Side-chain changes in a nanobody against a DUF3139 domain-containing protein

The target was a DUF3139 domain-containing protein from Nitrospirota.

Target sequence: MRAVDTMTHETPAALPPVPFLRRRSVRLALYGVLGAILLGMLTWRFLPYYQYTSLDEAIAKKRVVVGMSREQVLKSWGSPYKIDVTYTDSGTRRELWVFEDWIDSATVKHRYLYFEENALVGGWY

Starting nanobody, numbered sequentially along the chain: QVQLVESGGGLVQPGRSLRLSCAASGYTIRYFGMAWYRQAPGKQRELVASIDPFGDTDYADSVKGRFTISRDNGKNTVYLQMNSLKPEDTAVYYCNVEFGDYWGQGTQVTVSS

Modelled complex:
Amino acid sequence: MRAVDTMTHETPAALPPVPFLRRRSVRLALYGVLGAILLGMLTWRFLPYYQYTSLDEAIAKKRVVVGMSREQVLKSWGSPYKIDVTYTDSGTRRELWVFEDWIDSATVKHRYLYFEENALVGGWY
Amino acid sequence: QVQLVESGGGLVQPGRSLRLSCAASGYTIRYFGMAWYRQAPGKQRELVASIDPFGDTDYADSVKGRFTISRDNGKNTVYLQMNSLKPEDTAVYYCNVEFGDYWGQGTQVTVSS
Repeated sequence: MRAVDTMTHETPAALPPVPFLRRRSVRLALYGVLGAILLGMLTWRFLPYYQYTSLDEAIAKKRVVVGMSREQVLKSWGSPYKIDVTYTDSGTRRELWVFEDWIDSATVKHRYLYFEENALVGGWY
Repeated sequence: QVQLVESGGGLVQPGRSLRLSCAASGYTIRYFGMAWYRQAPGKQRELVASIDPFGDTDYADSVKGRFTISRDNGKNTVYLQMNSLKPEDTAVYYCNVEFGDYWGQGTQVTVSS
């Protein structure tokens, strides 16, 4: 039965939780914000590099990648022989690009690319 | 990322049938040409069948009349129906997306008594 010691011991021995929690919470919040800023800066720093390298490599190899714009496909494959434009009931623009490959003087093969809203979404021979 | 998963291979007796499936994920195959290739041990990979988005098909001479390629865009899947199987059809069969150079891991088909 530690009436006085228990009362005074429990009260004054208890750490003041508000100031320490606020200080720790502030530190943790600051570290979280700094971490997010650093991560954002790192991703921002490398994001254009990855995008440009992948795109430039595809164009340099004369390849097309789904999601390329019409301009990017023009840079990679050049101008098509024919472009057919259609629209859906909702007004979405669709383009079918036809390329001709002359294997010899009597043999032609076609490559087909399909665009929706300025993005490459398909292709076949 | 485009992924292709082949299934339906196995061991069968000559004259029997198998149906191969190629389920695609990461893209819709609706606007892509699709193909099946096969590679037997010691041989180069060869085209077996192809199908375009409009359903036009092409076949290797060795399989014409026995194999049928088809597609189901709703299930994002391409099929190869293989009838009247012969021992020379024994190979690993691969699914391929045209222009993307995407390949599955392959499914083994073995035709043997």

All structures and shifts in binding were computed predictions, not measurements.

With Phe99Gly in the binder, predicted affinity was far lower than for the starting design. In CDR3, Phe99 had rested against target Trp77, Arg111, Gly123, Trp124 and Tyr125. Glycine gave no reliable bound structure, probably because it left that largely aromatic surface uncovered.

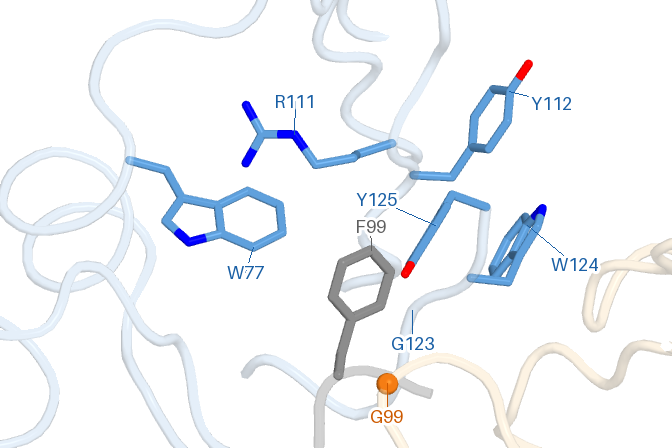
Phe99Gly near target Trp77, Arg111, Trp124 and Tyr125, with the old side chain gray, the new one orange and target residues blue. Here and below, any dashes link polar atoms that lie close in one sampled model; some don't hold up in repeat predictions, and the text doesn't count them.

Glu98Met on the binder raised predicted binding, and this variant became the working design. In CDR3, Glu98 had touched target Tyr125 and hydrogen-bonded to its backbone. Methionine gave up the bond but lay against both Trp124 and Tyr125, suggesting that nonpolar contact was worth more here.

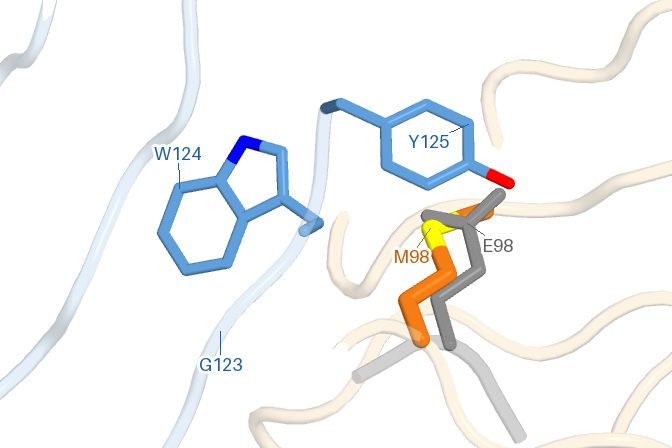
Glu98Met beside target Gly123, Trp124 and Tyr125.

The Phe99Gly variant, now with Met98, was expected to bind far less tightly than the working design. Here the phenylalanine had also reached target Leu113. Without the ring there was again no dependable pose, so the neighbouring methionine apparently could not compensate.

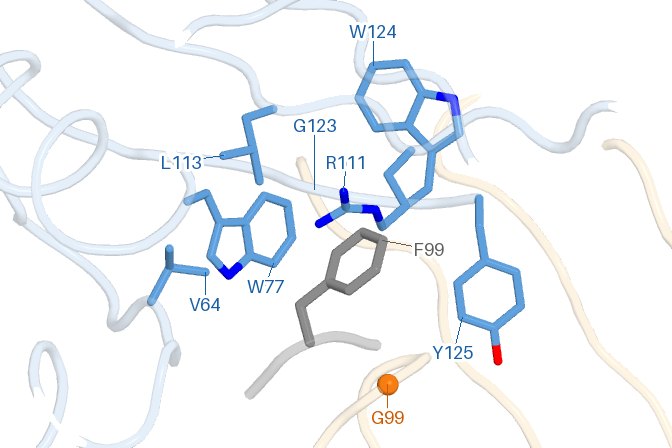
Phe99Gly laid onto the earlier pose, with target Trp77, Leu113, Trp124 and Tyr125.

Tyr31Asp was assessed next, and the modelled binder fell far short of the working design. In CDR1, Tyr31 had contacted target Tyr114 and Val121, hydrogen-bonded to Arg94, and paired backbone to backbone with Gly123. The variant could not be placed with confidence. A carboxylate might suit an arginine, but aspartate is short and offers little to replace the ring's packing.

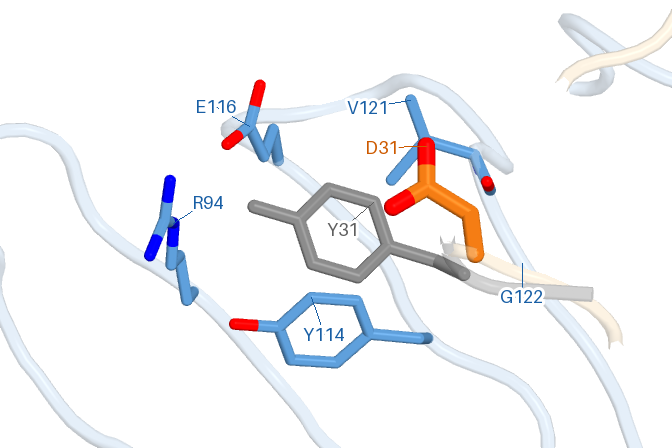
Tyr31Asp laid onto the earlier pose, with target Arg94, Tyr114, Glu116 and Val121.

Once Tyr31Pro was in the binder, computed affinity dropped sharply, and no trustworthy complex emerged. Proline removed the same ring. It also lacks an amide hydrogen and restricts the main chain, which may have disturbed the pairing with target Gly123.

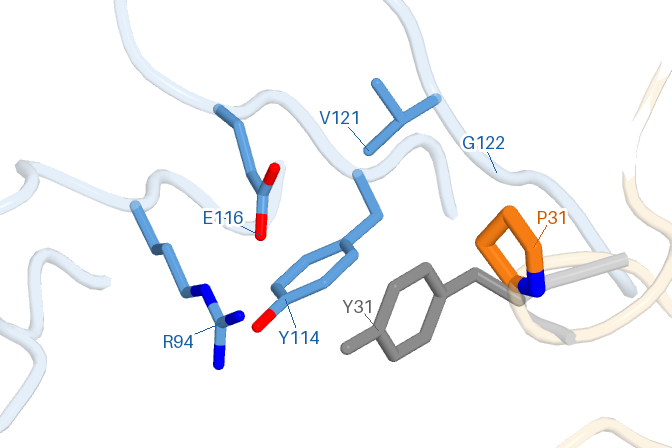
Tyr31Pro laid onto the earlier pose, with target Arg94, Tyr114 and Val121.

Phe99Arg on the binder sent predicted binding far below the working design, leaving the pose uncertain. Arginine is large, but its flexible, charged side chain probably suited the patch around target Trp77 and Leu113 poorly, especially with the target's own Arg111 nearby.

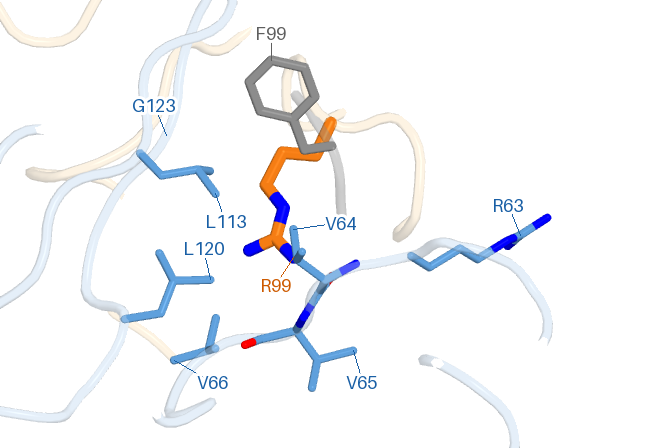
Phe99Arg laid onto the earlier pose, with target Arg63, Val64, Val66 and Leu113.

The Gly33Ile variant was predicted to bind much more weakly. Binder Gly33, in CDR1, had shared a backbone hydrogen bond with target Gly123. Isoleucine yielded no convincing pose, plausibly because a branched side chain would not fit where the two main chains came so close.

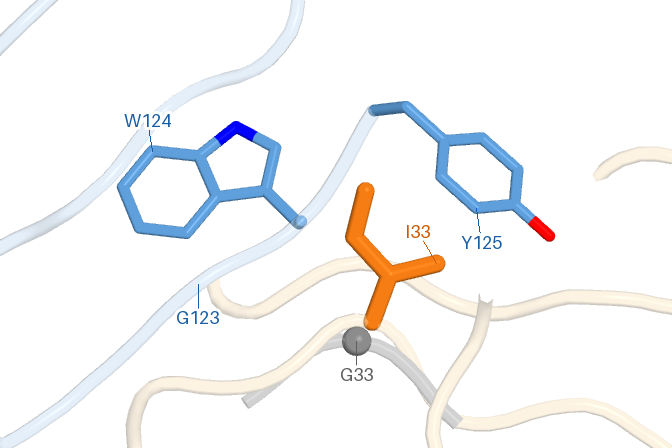
Gly33Ile laid onto the earlier pose, with target Gly123, Trp124 and Tyr125.

The next step assessed Asp56Ser, which outperformed the working design in the prediction and was carried forward with Met98. Neither residue at this binder CDR2 position touched the target consistently. The change removed a negative charge, but the contacts did not explain the gain.

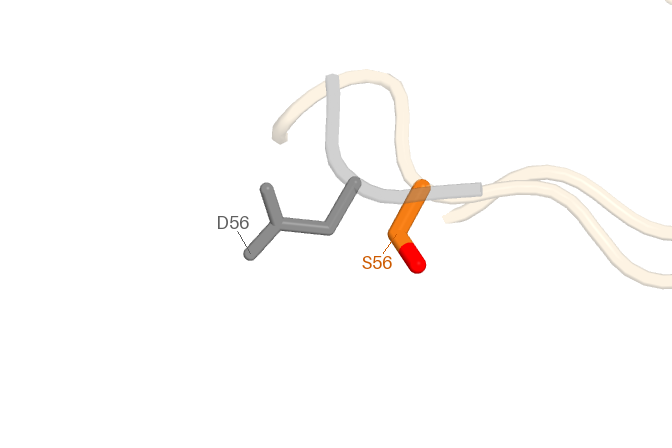
Asp56Ser, with no target residue close enough to draw.

With Arg30Tyr in the binder, predicted affinity was far lower. Neither side chain at this CDR1 position held a lasting target contact. Elsewhere, binder Tyr31 gained a hydrogen bond to target Glu116, while binder Tyr27 lost its contact with target Val66. The loop may have shifted, though that hardly established why the loss was so large.

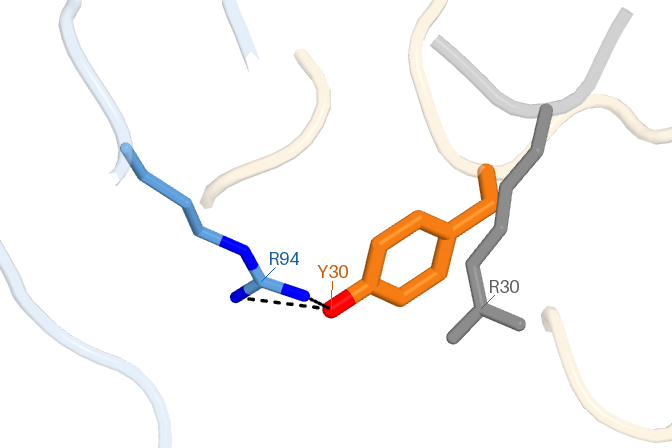
Arg30Tyr near target Arg94.

Phe54Leu on the binder brought computed binding steeply down. In CDR2, Phe54 had leaned on target Trp124, whereas leucine found no steady partner, and binder Tyr27 again parted from target Val66. Leucine is hydrophobic too, but a broad, flat ring probably matched the tryptophan better.

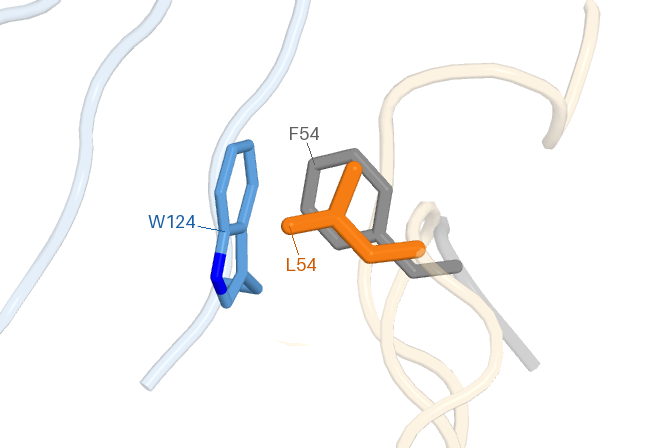
Phe54Leu near target Trp124.

The Phe99Tyr variant was expected to bind less tightly than the working design. Tyrosine kept most of the ring's contacts and added a hydrogen bond to the backbone of target Trp124, but lost target Leu113. The new bond may not have repaid the cost of burying a hydroxyl and repositioning the ring.

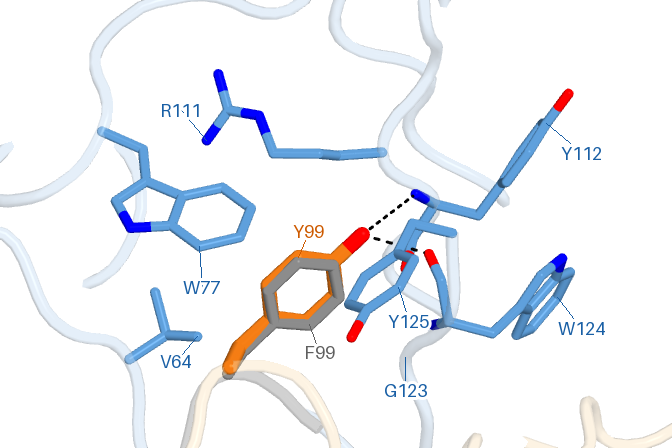
Phe99Tyr among target Trp77, Arg111, Trp124 and Tyr125.

Phe99Gly was assessed again, now alongside Ser56 and Met98, and the modelled binder badly underperformed the working design. As before, removing the ring that spanned target Trp77, Leu113 and Trp124 left no credible bound arrangement.

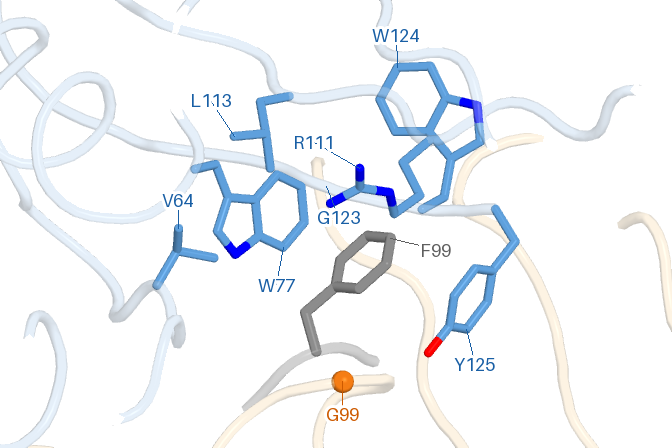
Phe99Gly laid onto the earlier pose, with target Trp77, Arg111, Leu113 and Trp124.

Once Tyr31Thr was in the binder, predicted affinity was much lower. In this working design, Tyr31 had sat against target Tyr114 and kept its backbone bond to Gly123. Threonine retained a hydroxyl, yet the complex could not be modelled reliably, which again pointed to a need for the ring's reach and surface.

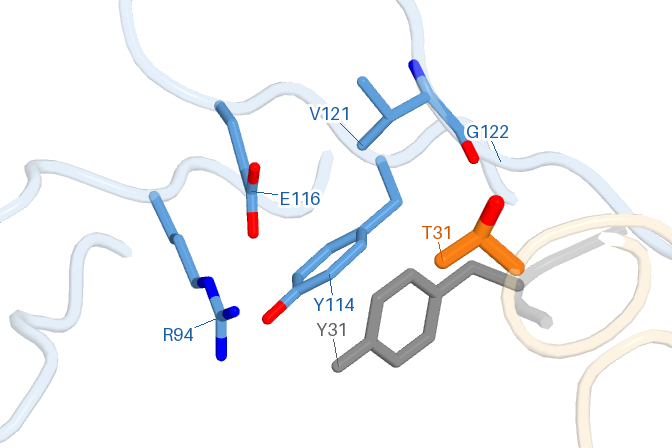
Tyr31Thr laid onto the earlier pose, with target Arg94, Tyr114 and Val121.

Phe32Glu on the binder cut predicted binding heavily. In CDR1, Phe32 had covered target Val66, Val121 and Gly122, while glutamate only grazed those residues and Gly123. Valines and glycines offer no countercharge, so a carboxylate was probably a poor substitute for a nonpolar ring.

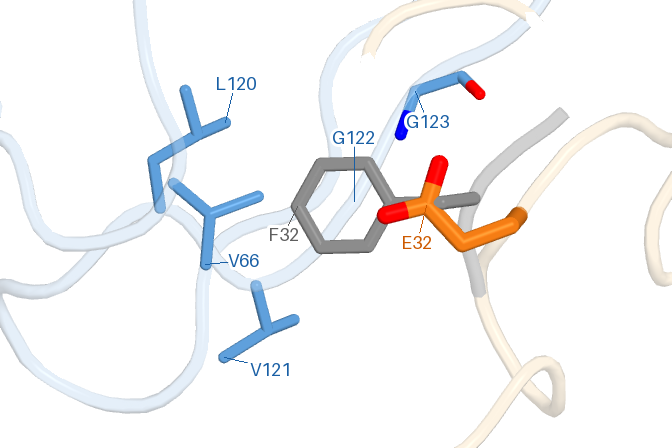
Phe32Glu near target Val66, Val121, Gly122 and Gly123.

The Phe99Thr variant was predicted to hold the target less tightly than the working design. Threonine still met target Leu113, Gly123 and Trp124, but no longer Trp77, Arg111 or Tyr125. Binder Phe32 picked up target Gly123, and binder Met98 lost target Trp124. Partial, uncharged filling of the site may explain why this cost less than glycine or arginine.

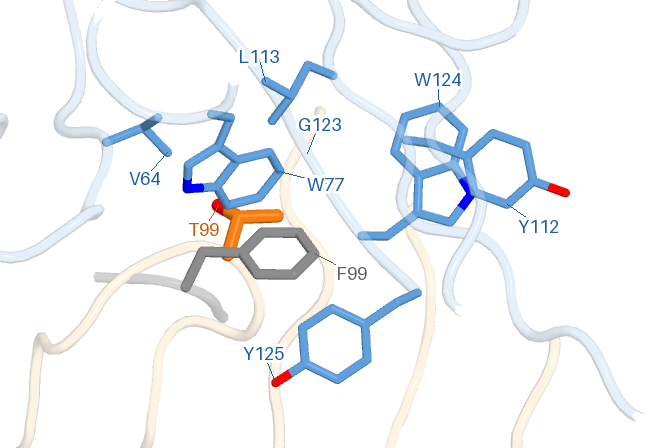
Phe99Thr with target Trp77, Leu113, Gly123 and Trp124.

When Met98Ile was assessed, the binder outperformed the working design in the prediction, and the change was kept. Isoleucine touched the same target residues, Trp124 and Tyr125, so new partners did not explain the gain. Its stiffer, branched side chain may have fitted more snugly or lost less freedom on binding.

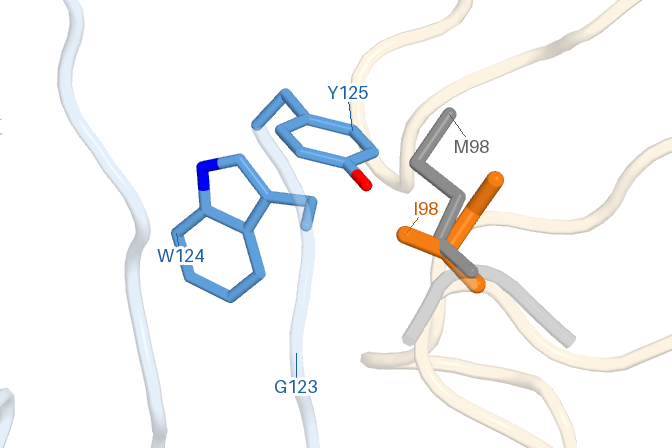
Met98Ile beside target Gly123, Trp124 and Tyr125.

With Phe54Leu added to this Ile98 binder, computed affinity was far lower. This time leucine did reach target Trp124, as did binder Asp52, and binder Tyr31 gained packing and a hydrogen bond with target Glu116. However, binder Val2 and Tyr27 both lost target Val66, and binder Phe99 lost target Trp77. In both leucine variants, then, removing the ring seemed to disturb how the wider interface sat.

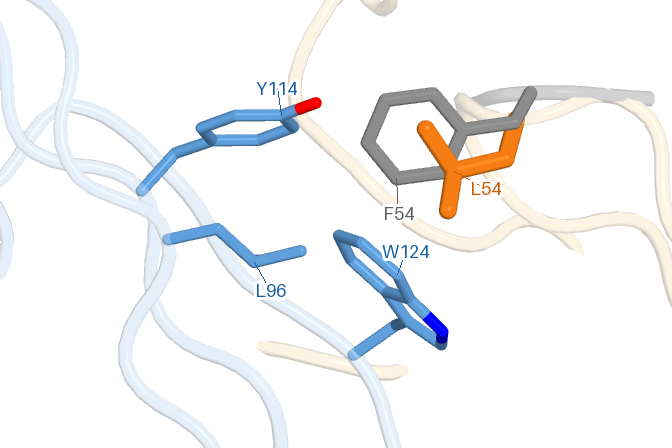
Phe54Leu, with the old binder laid onto the new pose, near target Leu96, Tyr114 and Trp124.

The best design overall carried Asp56Ser + Glu98Ile. It was predicted to bind far better than the starting nanobody, and its interface was modelled with confidence.

Final sequence: QVQLVESGGGLVQPGRSLRLSCAASGYTIRYFGMAWYRQAPGKQRELVASIDPFGSTDYADSVKGRFTISRDNGKNTVYLQMNSLKPEDTAVYYCNVIFGDYWGQGTQVTVSS

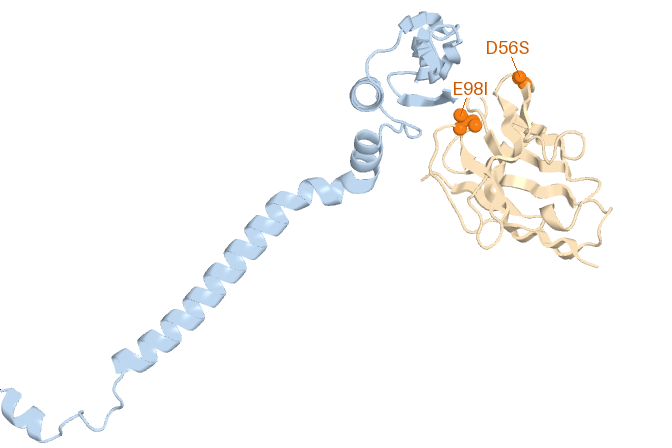
The whole final complex, with the target pale blue, the binder pale orange and the Asp56Ser + Glu98Ile side chains as orange spheres.

The predictions favored a binder that paired its backbone with target Gly123, through binder positions 31 and 33, and surrounded that pairing with aromatic side chains. Binder Tyr31 covered target Tyr114 and Val121, binder Phe32 covered target Val66, Val121 and Gly122, and binder Pro53 and Phe54 met target Trp124. Binder position 99 did best as phenylalanine, reaching target Trp77, Arg111, Leu113 and Gly123 through Tyr125. Beside it, position 98 preferred a nonpolar side chain, with isoleucine ahead of methionine and methionine ahead of glutamate.

In the final model, binder Val2, Tyr27 and Tyr102 also gathered around target Val66, and binder Asp101 formed a salt bridge with target Arg63, although no step varied those positions. Outside the direct contacts, the predictions preferred serine to aspartate at binder position 56 and arginine to tyrosine at 30, for unclear reasons. What they disfavored in the binder was swapping the interface rings for smaller or charged residues, adding a hydroxyl to Phe99, putting proline at 31, or placing a bulky side chain at Gly33.